Changes to a minibinder against a Cupin 2 conserved barrel domain protein

A loop threonine, flanked by glycines and contacted by several binder side chains, marked the site on the target, a Cupin 2 conserved barrel domain protein from Actinomycetes. Computation, rather than experiment, supplied every structure and binding outcome described here.

Target sequence: MLIVAKEADLRIGTGRTVRFEGEGYGSGISYFHVENEPGQGPDAHVHPYSETWVVLAGTAHMRTADGETLAHAGDVVVVGPDTAHAFRAAGTETLRMMCIHASPRIQQEFLADDESERLAVAF

Starting minibinder, 91 residues: LREIAEQLERLLAKTEPQIPPVLANAIREIIEVAYRNSSKAISRLRELIEELVPLAIEFKRTAERDGSASQEVIDEVYAVVNDLENRFLYQ

Structure prediction before any mutation:
């Protein structure tokens, strides 16, 4: 079986974000492809599965309960299940990044502000 | 959450005469929830921001067609809504 999904049918919101949930296509993964301007990014959250980030352009400043790092174009970062994490586009370039979820459905829970600060993942 | 509320208050002060009341009221509700700073605020904000997105898209489409708002206002509303999306809805 071969299925082709067009970007135009997967784009969501007011920007250029693509959301793919594999459940509807018989795929075992889901992902966001994000294009974040400097300073943009999600607040702290967790998944019951691993997430793999592939940086395509720009730089991501990543904070997790298990460590903090900068990831540059070409880098791959993995966050394990139930690990609090957040990121921001760093520097002056637009961040383009694949946020790949090890699940056919996207599942997430955002942390309260005080919890994210206590775990050192708040931006 | 306070910084989000303050950002949105500045947006309303600048843009409210040129945006639809339904969009202004949606932004105002987000401001109110952001100031409450409770354990339920994040979940409620996500719901409100999900509702805000289609209002912003409809505003841009109609305002660009009929000239009811300046492009500066349209762009600023879009930029702020896009920031909220990236912060609360995408990972």
């Amino acid at each position: 079986m071969l299925i082709v999904a067009k970007e135009a049918d997967l784009r969501i919101g007011t920007g250029r974000t693509v959301r793919f949930e594999g459940e509807g296509y018989g795929s075992g993964i889901s992902y966001f492809h994000v294009e974040n301007e400097p300073g943009q990014g999600p607040d702290a959250h967790v998944h019951p599965y691993s997430e793999t980030w592939v940086v395509l352009a720009g730089t991501a400043h990543m904070r997790t309960a298990d460590g903090e790092t900068l990831a540059h174009a070409g880098d791959v970062v993995v966050v394990g299940p139930d690990t609090a994490h957040a990121f921001r586009a760093a520097g002056t370039e637009t961040l383009r990044m694949m946020c790949i979820h090890a699940s056919p459905r996207i599942q997430q829970e955002f942390l309260a502000d005080d919890e994210s600060e206590r775990l050192a993942v708040a931006f | 959450l306070r910084e989000i509320a303050e950002q949105l208050e500045r947006l309303l002060a600048k843009t409210e005469p040129q945006i639809p009341p339904v969009l202004a009221n949606a932004i105002r509700e987000i401001i109110e929830v952001a100031y409450r700073n409770s354990s339920k605020a994040i979940s409620r904000l996500r719901e409100l921001i999900e509702e805000l997105v289609p209002l912003a898209i409809e505003f841009k489409r109609t305002a660009e067609r009929d000239g009811s708002a300046s492009q500066e206002v349209i762009d600023e509303v879009y930029a702020v809504v896009n920031d909220l999306e990236n912060r609360f809805l995408y990972q």

The binder's fourth helix ran past that threonine, target T14, and reached target Q40 and D43. Its third helix lay against target F110, and its tail against target F32. Each mutant was made from the incumbent, the best design so far, and changes were carried forward only where stated.

(1) R61E, N82E and Q91N were combined. Binder R61 had no steady contact, N82 hydrogen-bonded to target T14 and Q40, and binder Q91 to target H101 and Q108. Predicted recognition of the target was poorer than in the incumbent. Binder E82 only grazed the site, and N91 bonded through its backbone to target H45 and H47. Losing the original amide bonds may have contributed.

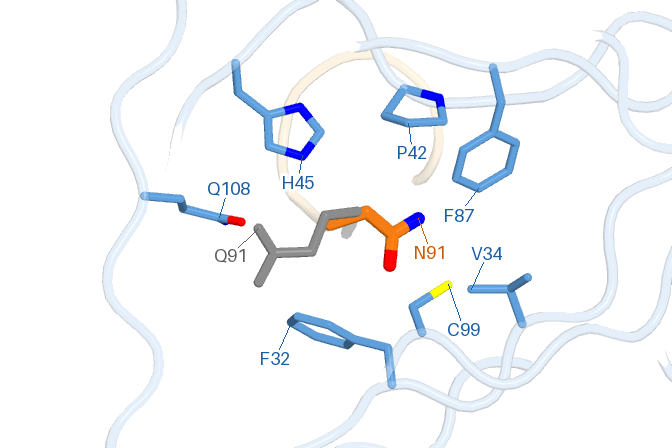
Q91N is shown with the old side chain gray, the new one orange, and target residues, including F32, H45 and Q108, blue. Each close-up shows one of several predicted models, with close polar atoms joined by dashes; the text goes by what most predictions agree on, which may be fewer bonds.

(2) A41D, at a position without contacts, accompanied N82E and Q91H, which replaced the same two hydrogen-bonding amides. This mutant was expected to bind less avidly than the incumbent. Binder H91 rested against target P42, H45 and Q108, while E82 again formed no hydrogen bonds. The shared N82E was a plausible cause, though not isolated.

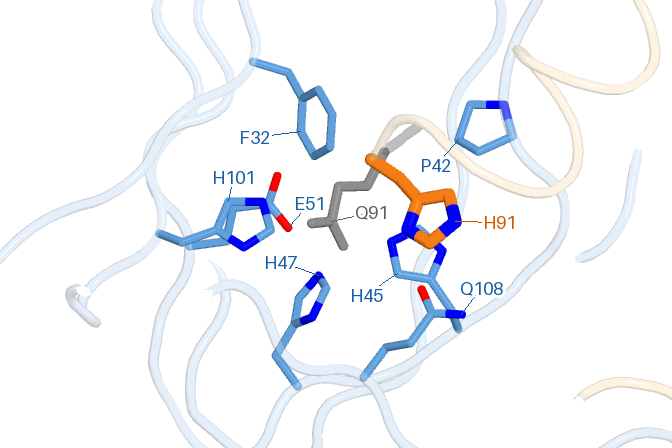
Q91H is shown with target P42, H45, H47 and Q108.

(3) R46H, E85Q and R87E altered, respectively, a contact with target F110, hydrogen bonds to target T14 and a salt bridge with target D43. In the model, this looked like a far worse binder than the incumbent. It could not be placed reliably. Repulsion between binder E87 and target D43 was one possible reason.

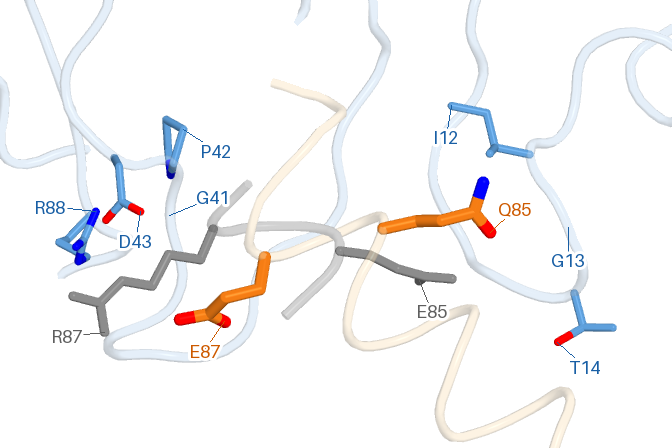
R87E and E85Q are shown with target T14, D43 and R88.

(4) N37F, F88A and L89F replaced residues that only brushed the target, near its D113, F110 and Q108, respectively. Against the incumbent, the computed result was worse. Binder F89 gained a backbone hydrogen bond to target Q108, while binder A88 stayed marginal and F37 made no steady contact. These contacts did not explain the decline.

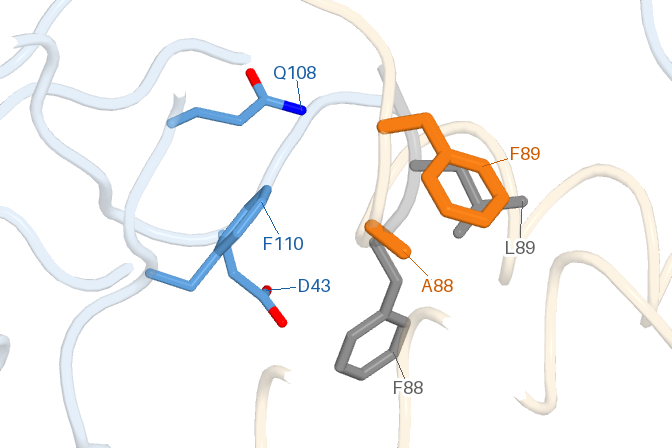
L89F and F88A are shown with target D43, Q108 and F110.

(5) R46F, F88V and Q91M changed a partner of target F110, a peripheral residue and the amide bonded to target H101 and Q108. Modelled recognition fell below that of the incumbent. Binder F46 still met target F110, and binder M91 packed without hydrogen bonds, suggesting that nonpolar contact alone served the tail less well.

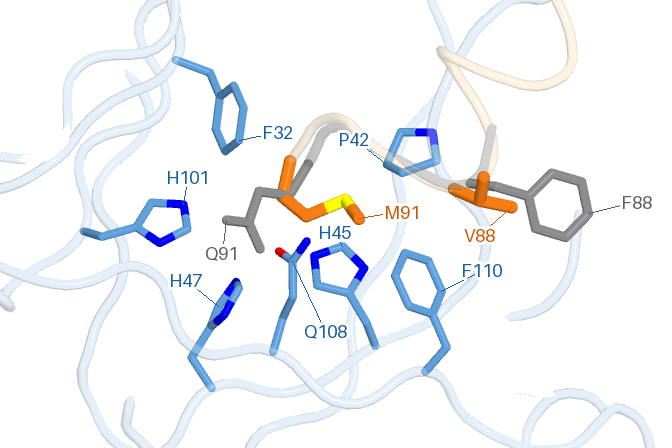
Q91M and F88V are shown with target H45, H101, Q108 and F110.

(6) N37R, at a marginal position, joined D83T and E85K, which replaced acids hydrogen-bonded to target Q40 and T14, respectively. The mutant was predicted to bind far less avidly than the incumbent. No dependable arrangement emerged. Lysine cannot accept hydrogen bonds as glutamate does, which may have released the target's T14 loop.

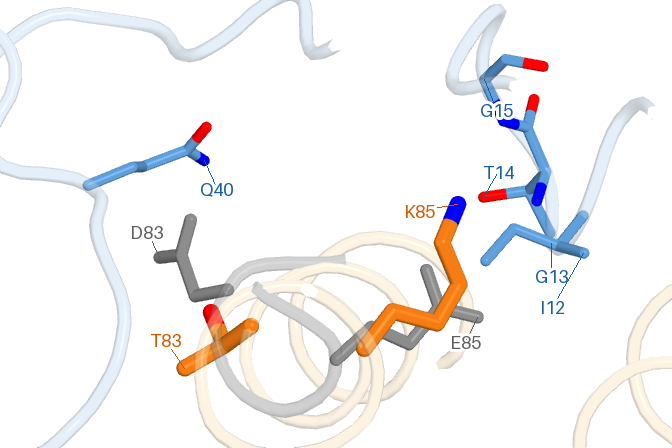
E85K and D83T are shown with target G13, T14 and Q40.

(7) D83P and E85Q replaced the same partners of target Q40 and T14. In the prediction, this looked like neither a better nor a worse binder than the incumbent. Binder P83 leaned on target Q40, and binder Q85 kept the bonds to target T14. Position 85 apparently depended on hydrogen bonding more than on negative charge.

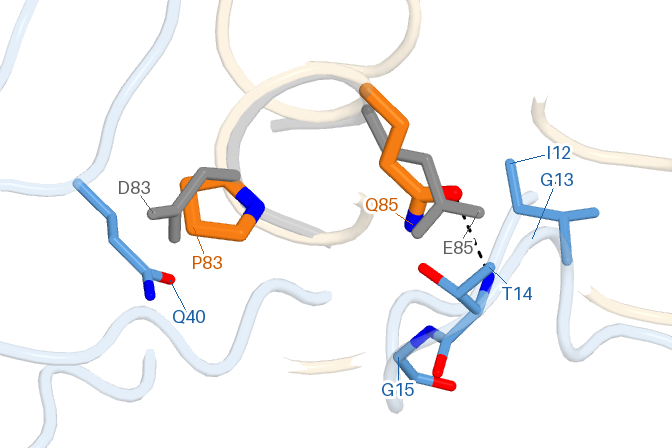
E85Q and D83P are shown with target G13, T14 and Q40.

(8) S39R alone lengthened a third-helix residue that had no steady target contact. Computed binding was about equivalent to the incumbent's. The arginine only skimmed target E109 and E115, probably too loosely to profit from their opposite charge.

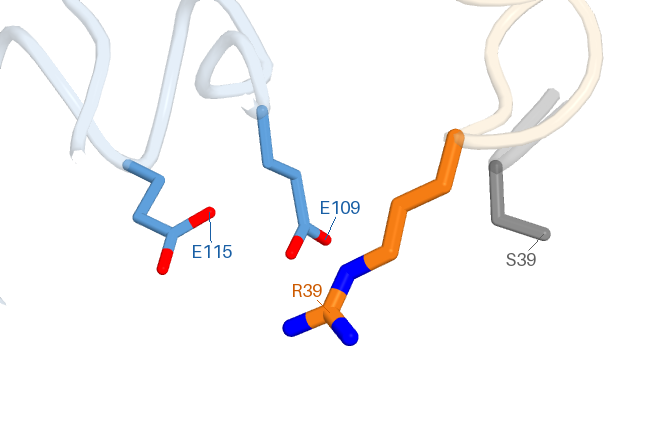
S39R is shown near target E109 and E115, with the old binder laid onto the new pose.

(9) L89P changed a residue at the end of the fourth helix that lightly touched target F32 and Q108. Predicted recognition was far poorer than in the incumbent. The binder had no reliable placement. Because the leucine made so little contact, proline may have acted by distorting the backbone leading into the tail.

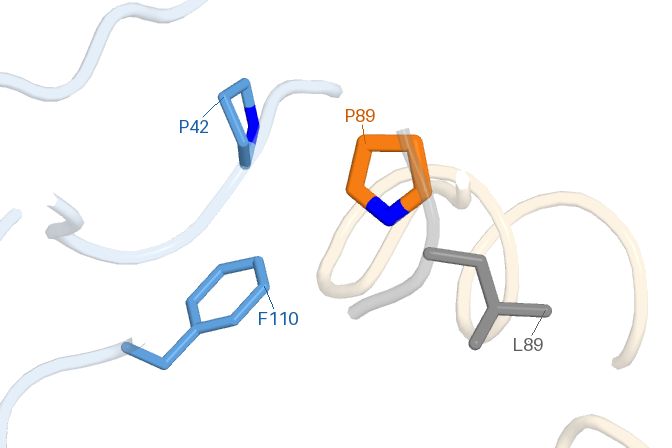
L89P is shown near target P42 and F110, with the mutant laid onto the earlier design's pose.

(10) Y78R, F88W and Y90R replaced three aromatics: the first lay on target T14, the second was peripheral, and the third covered target I12, T17 and F32. Less avid binding than the incumbent's was expected. Both arginines kept those partners, and binder W88 hydrogen-bonded to target D43. The contacts gave no clear explanation, although burying charge beside target I12 and F32 could have been costly.

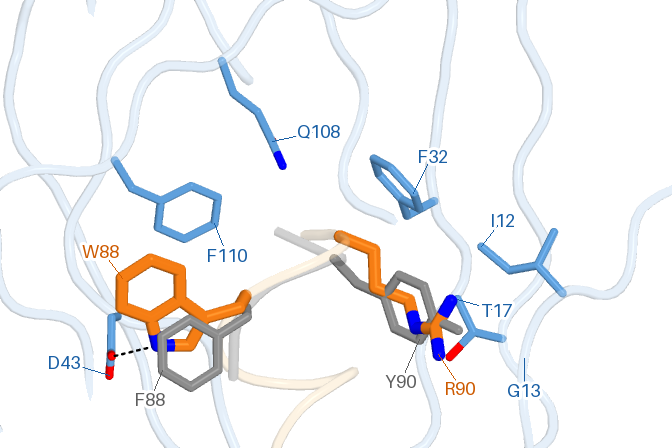
Y90R and F88W are shown with target I12, T17, F32 and D43.

(11) L1P and S43P changed the first residue, whose backbone bonded to target D113, and a third-helix serine without steady contact. In the model, this looked like a better binder than the incumbent, and both changes were carried forward. Neither proline steadily touched the target, but binder S39 now met target A112. An indirect adjustment of the third helix was possible.

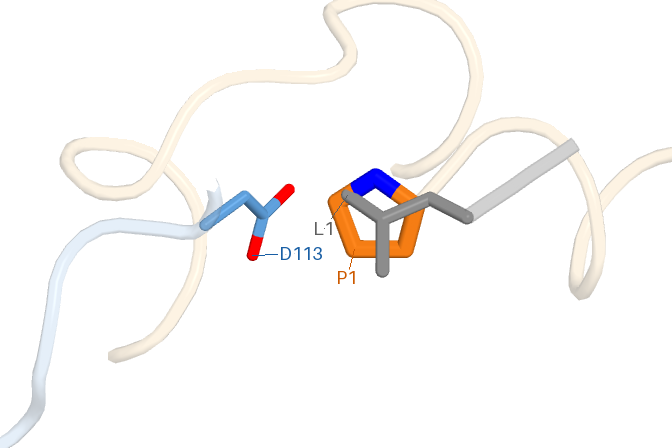
L1P is shown with target D113.

(12) P1L, S39R and Q91N were combined. Binder P1 had no steady partner, S39 touched target A112, and the backbone of binder Q91 now bonded to target H45 and H47. Against the incumbent, the computed result was better, and all three changes were kept. Binder R39 formed salt bridges with target D43 and D113, binder N91 hydrogen-bonded to target Q108, and binder L1 stayed free. Since S39R had been neutral alone and Q91N part of a poorer mutant, context probably mattered, perhaps through binder P43.

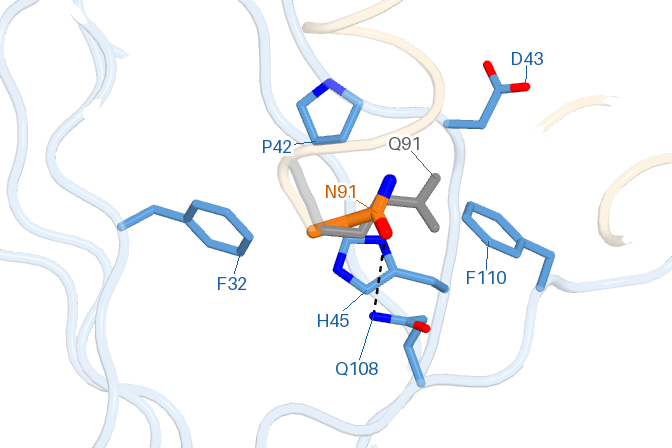
Q91N is shown with target H45, Q108 and F110.

(13) N86H changed a fourth-helix residue that hydrogen-bonded to target N36 and rested on target Q40. Predicted recognition improved over the incumbent, and the change was retained. Histidine kept both interactions and also packed against target N36, although binder R39 lost its salt bridge with target D113. The ring probably added contact surface while preserving the polar bond.

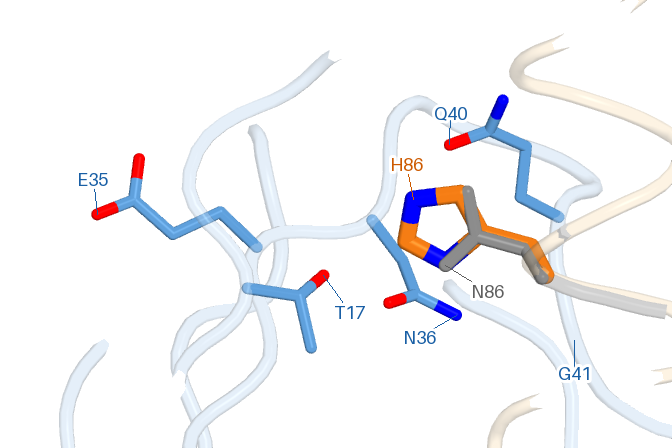
N86H is shown with target E35, N36 and Q40.

(14) R39W and N91Y replaced an arginine engaging target D113 and S116 and an asparagine engaging target H45 and Q108. The mutant was expected to bind less avidly than the incumbent. Binder W39 lay on target L111 and A112, while binder Y91 reached target V34, F87 and C99 and formed new hydrogen bonds. These gains apparently did not offset the polar contacts given up.

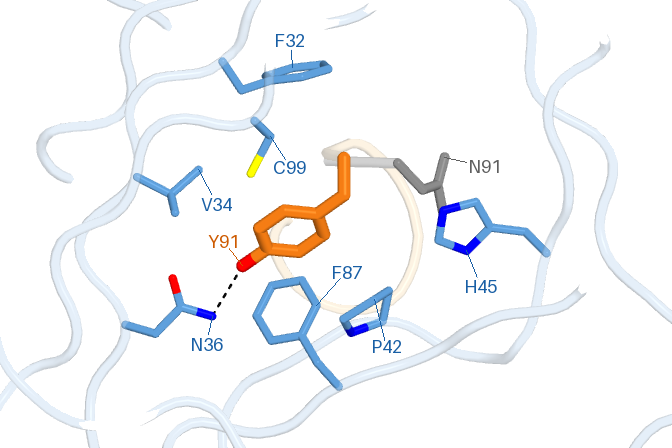
N91Y is shown with target V34, N36, F87 and C99.

(15) Y78E, D83A and L89Y altered packing on target T14, a hydrogen bond to target Q40 and a faint contact with target F32. The modelled mutant looked like a far worse binder than the incumbent. All three new side chains scarcely reached the target, suggesting that the fourth helix had lost support at positions 78 and 83.

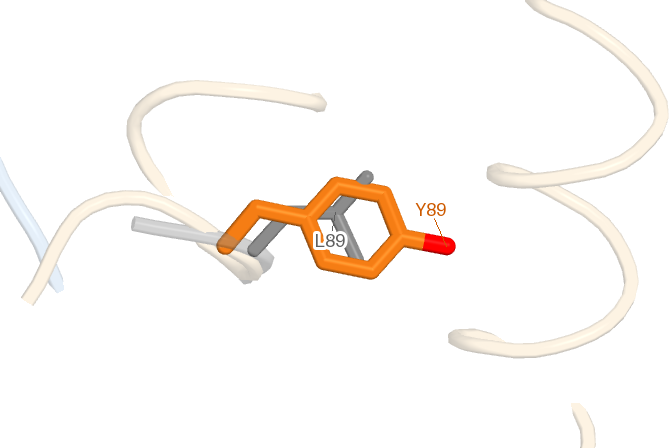
L89Y is shown, with no target residue close enough to be drawn.

(16) Y78E and Y90T removed the rings lying on target T14 and on target I12, T17 and F32. Relative to the incumbent, computed binding was far worse. Binder E78 hardly met target T14, and binder T90 retained only target F32. The smaller polar residues probably could not replace the aromatic packing.

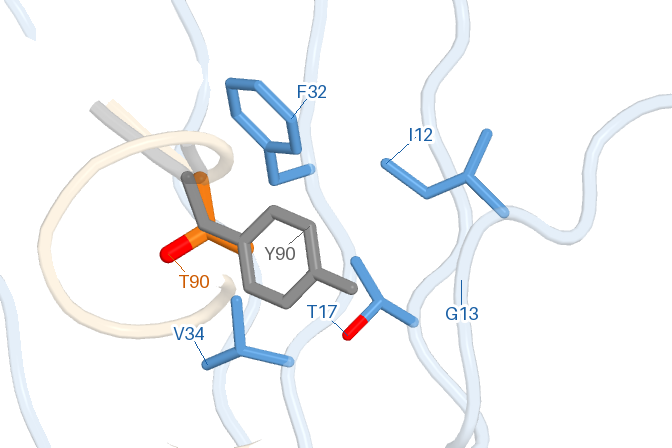
Y90T is shown with target I12, T17 and F32.

(17) R46S and Y78S shortened the arginine contacting target Q108 and F110 and the tyrosine on target T14. Recognition was predicted to be poorer than in the incumbent. Neither serine held a target contact. Binder I57 now touched target T14, but seemingly did not compensate.

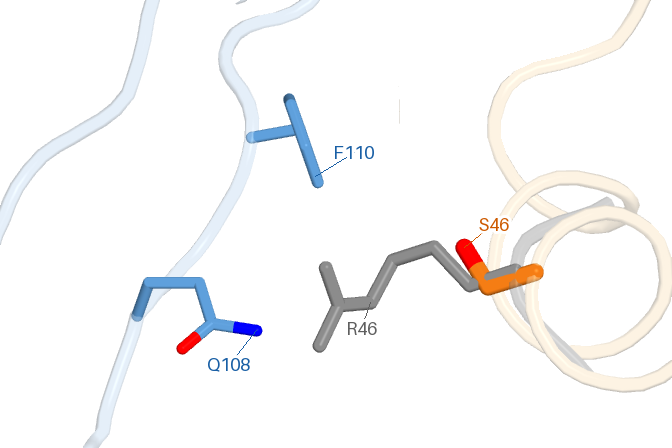
R46S is shown with target Q108 and F110.

(18) K40Y replaced a third-helix lysine that grazed target D113. This mutant was predicted to bind less avidly than the incumbent. The tyrosine found no steady partner, and the binder shifted, gaining a salt bridge to target R19 but separating its own I42 and R46 from target F110. That rearrangement may have explained the loss.

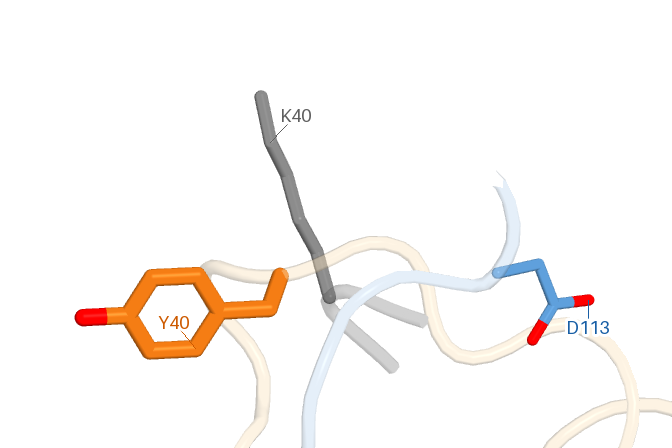
K40Y is shown with target D113.

The best design overall was mutant 13, which differed from the start by S39R, S43P, N86H and Q91N. It was predicted to bind far better than the starting design, with a confidently modelled interface.

Final sequence: LREIAEQLERLLAKTEPQIPPVLANAIREIIEVAYRNSRKAIPRLRELIEELVPLAIEFKRTAERDGSASQEVIDEVYAVVNDLEHRFLYN

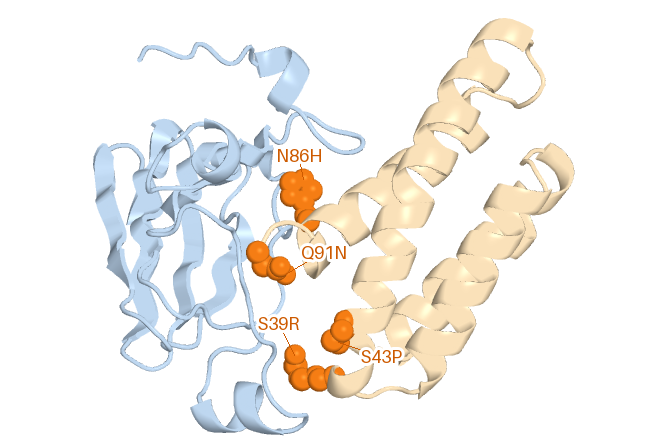
The final complex is shown with the target pale blue, the binder pale orange and the side chains that differ from the start as orange spheres.

The predictions favored a polar fourth-helix face bracketed by aromatic rings, with binder Y78 on target T14 and binder Y90 on target I12, T17 and F32. Between them, they favored asparagine at 82 and glutamate or glutamine at 85 to bond with target T14, histidine at 86 against target N36 and Q40, and arginine at 87 opposite target D43. On the third helix, the preferred combination set binder R39 beside target D113 and S116, and binder I42, P43 and R46 around target F110. A small amide at binder position 91 engaged target Q108.

The predictions disfavored proline at binder position 89 and tyrosine at 40, each tested alone. On evidence from combined changes only, they also disfavored acids at 78, 82 or 87, lysine at 85, loss of either interface tyrosine, replacement of binder R46, and bulkier residues at 91.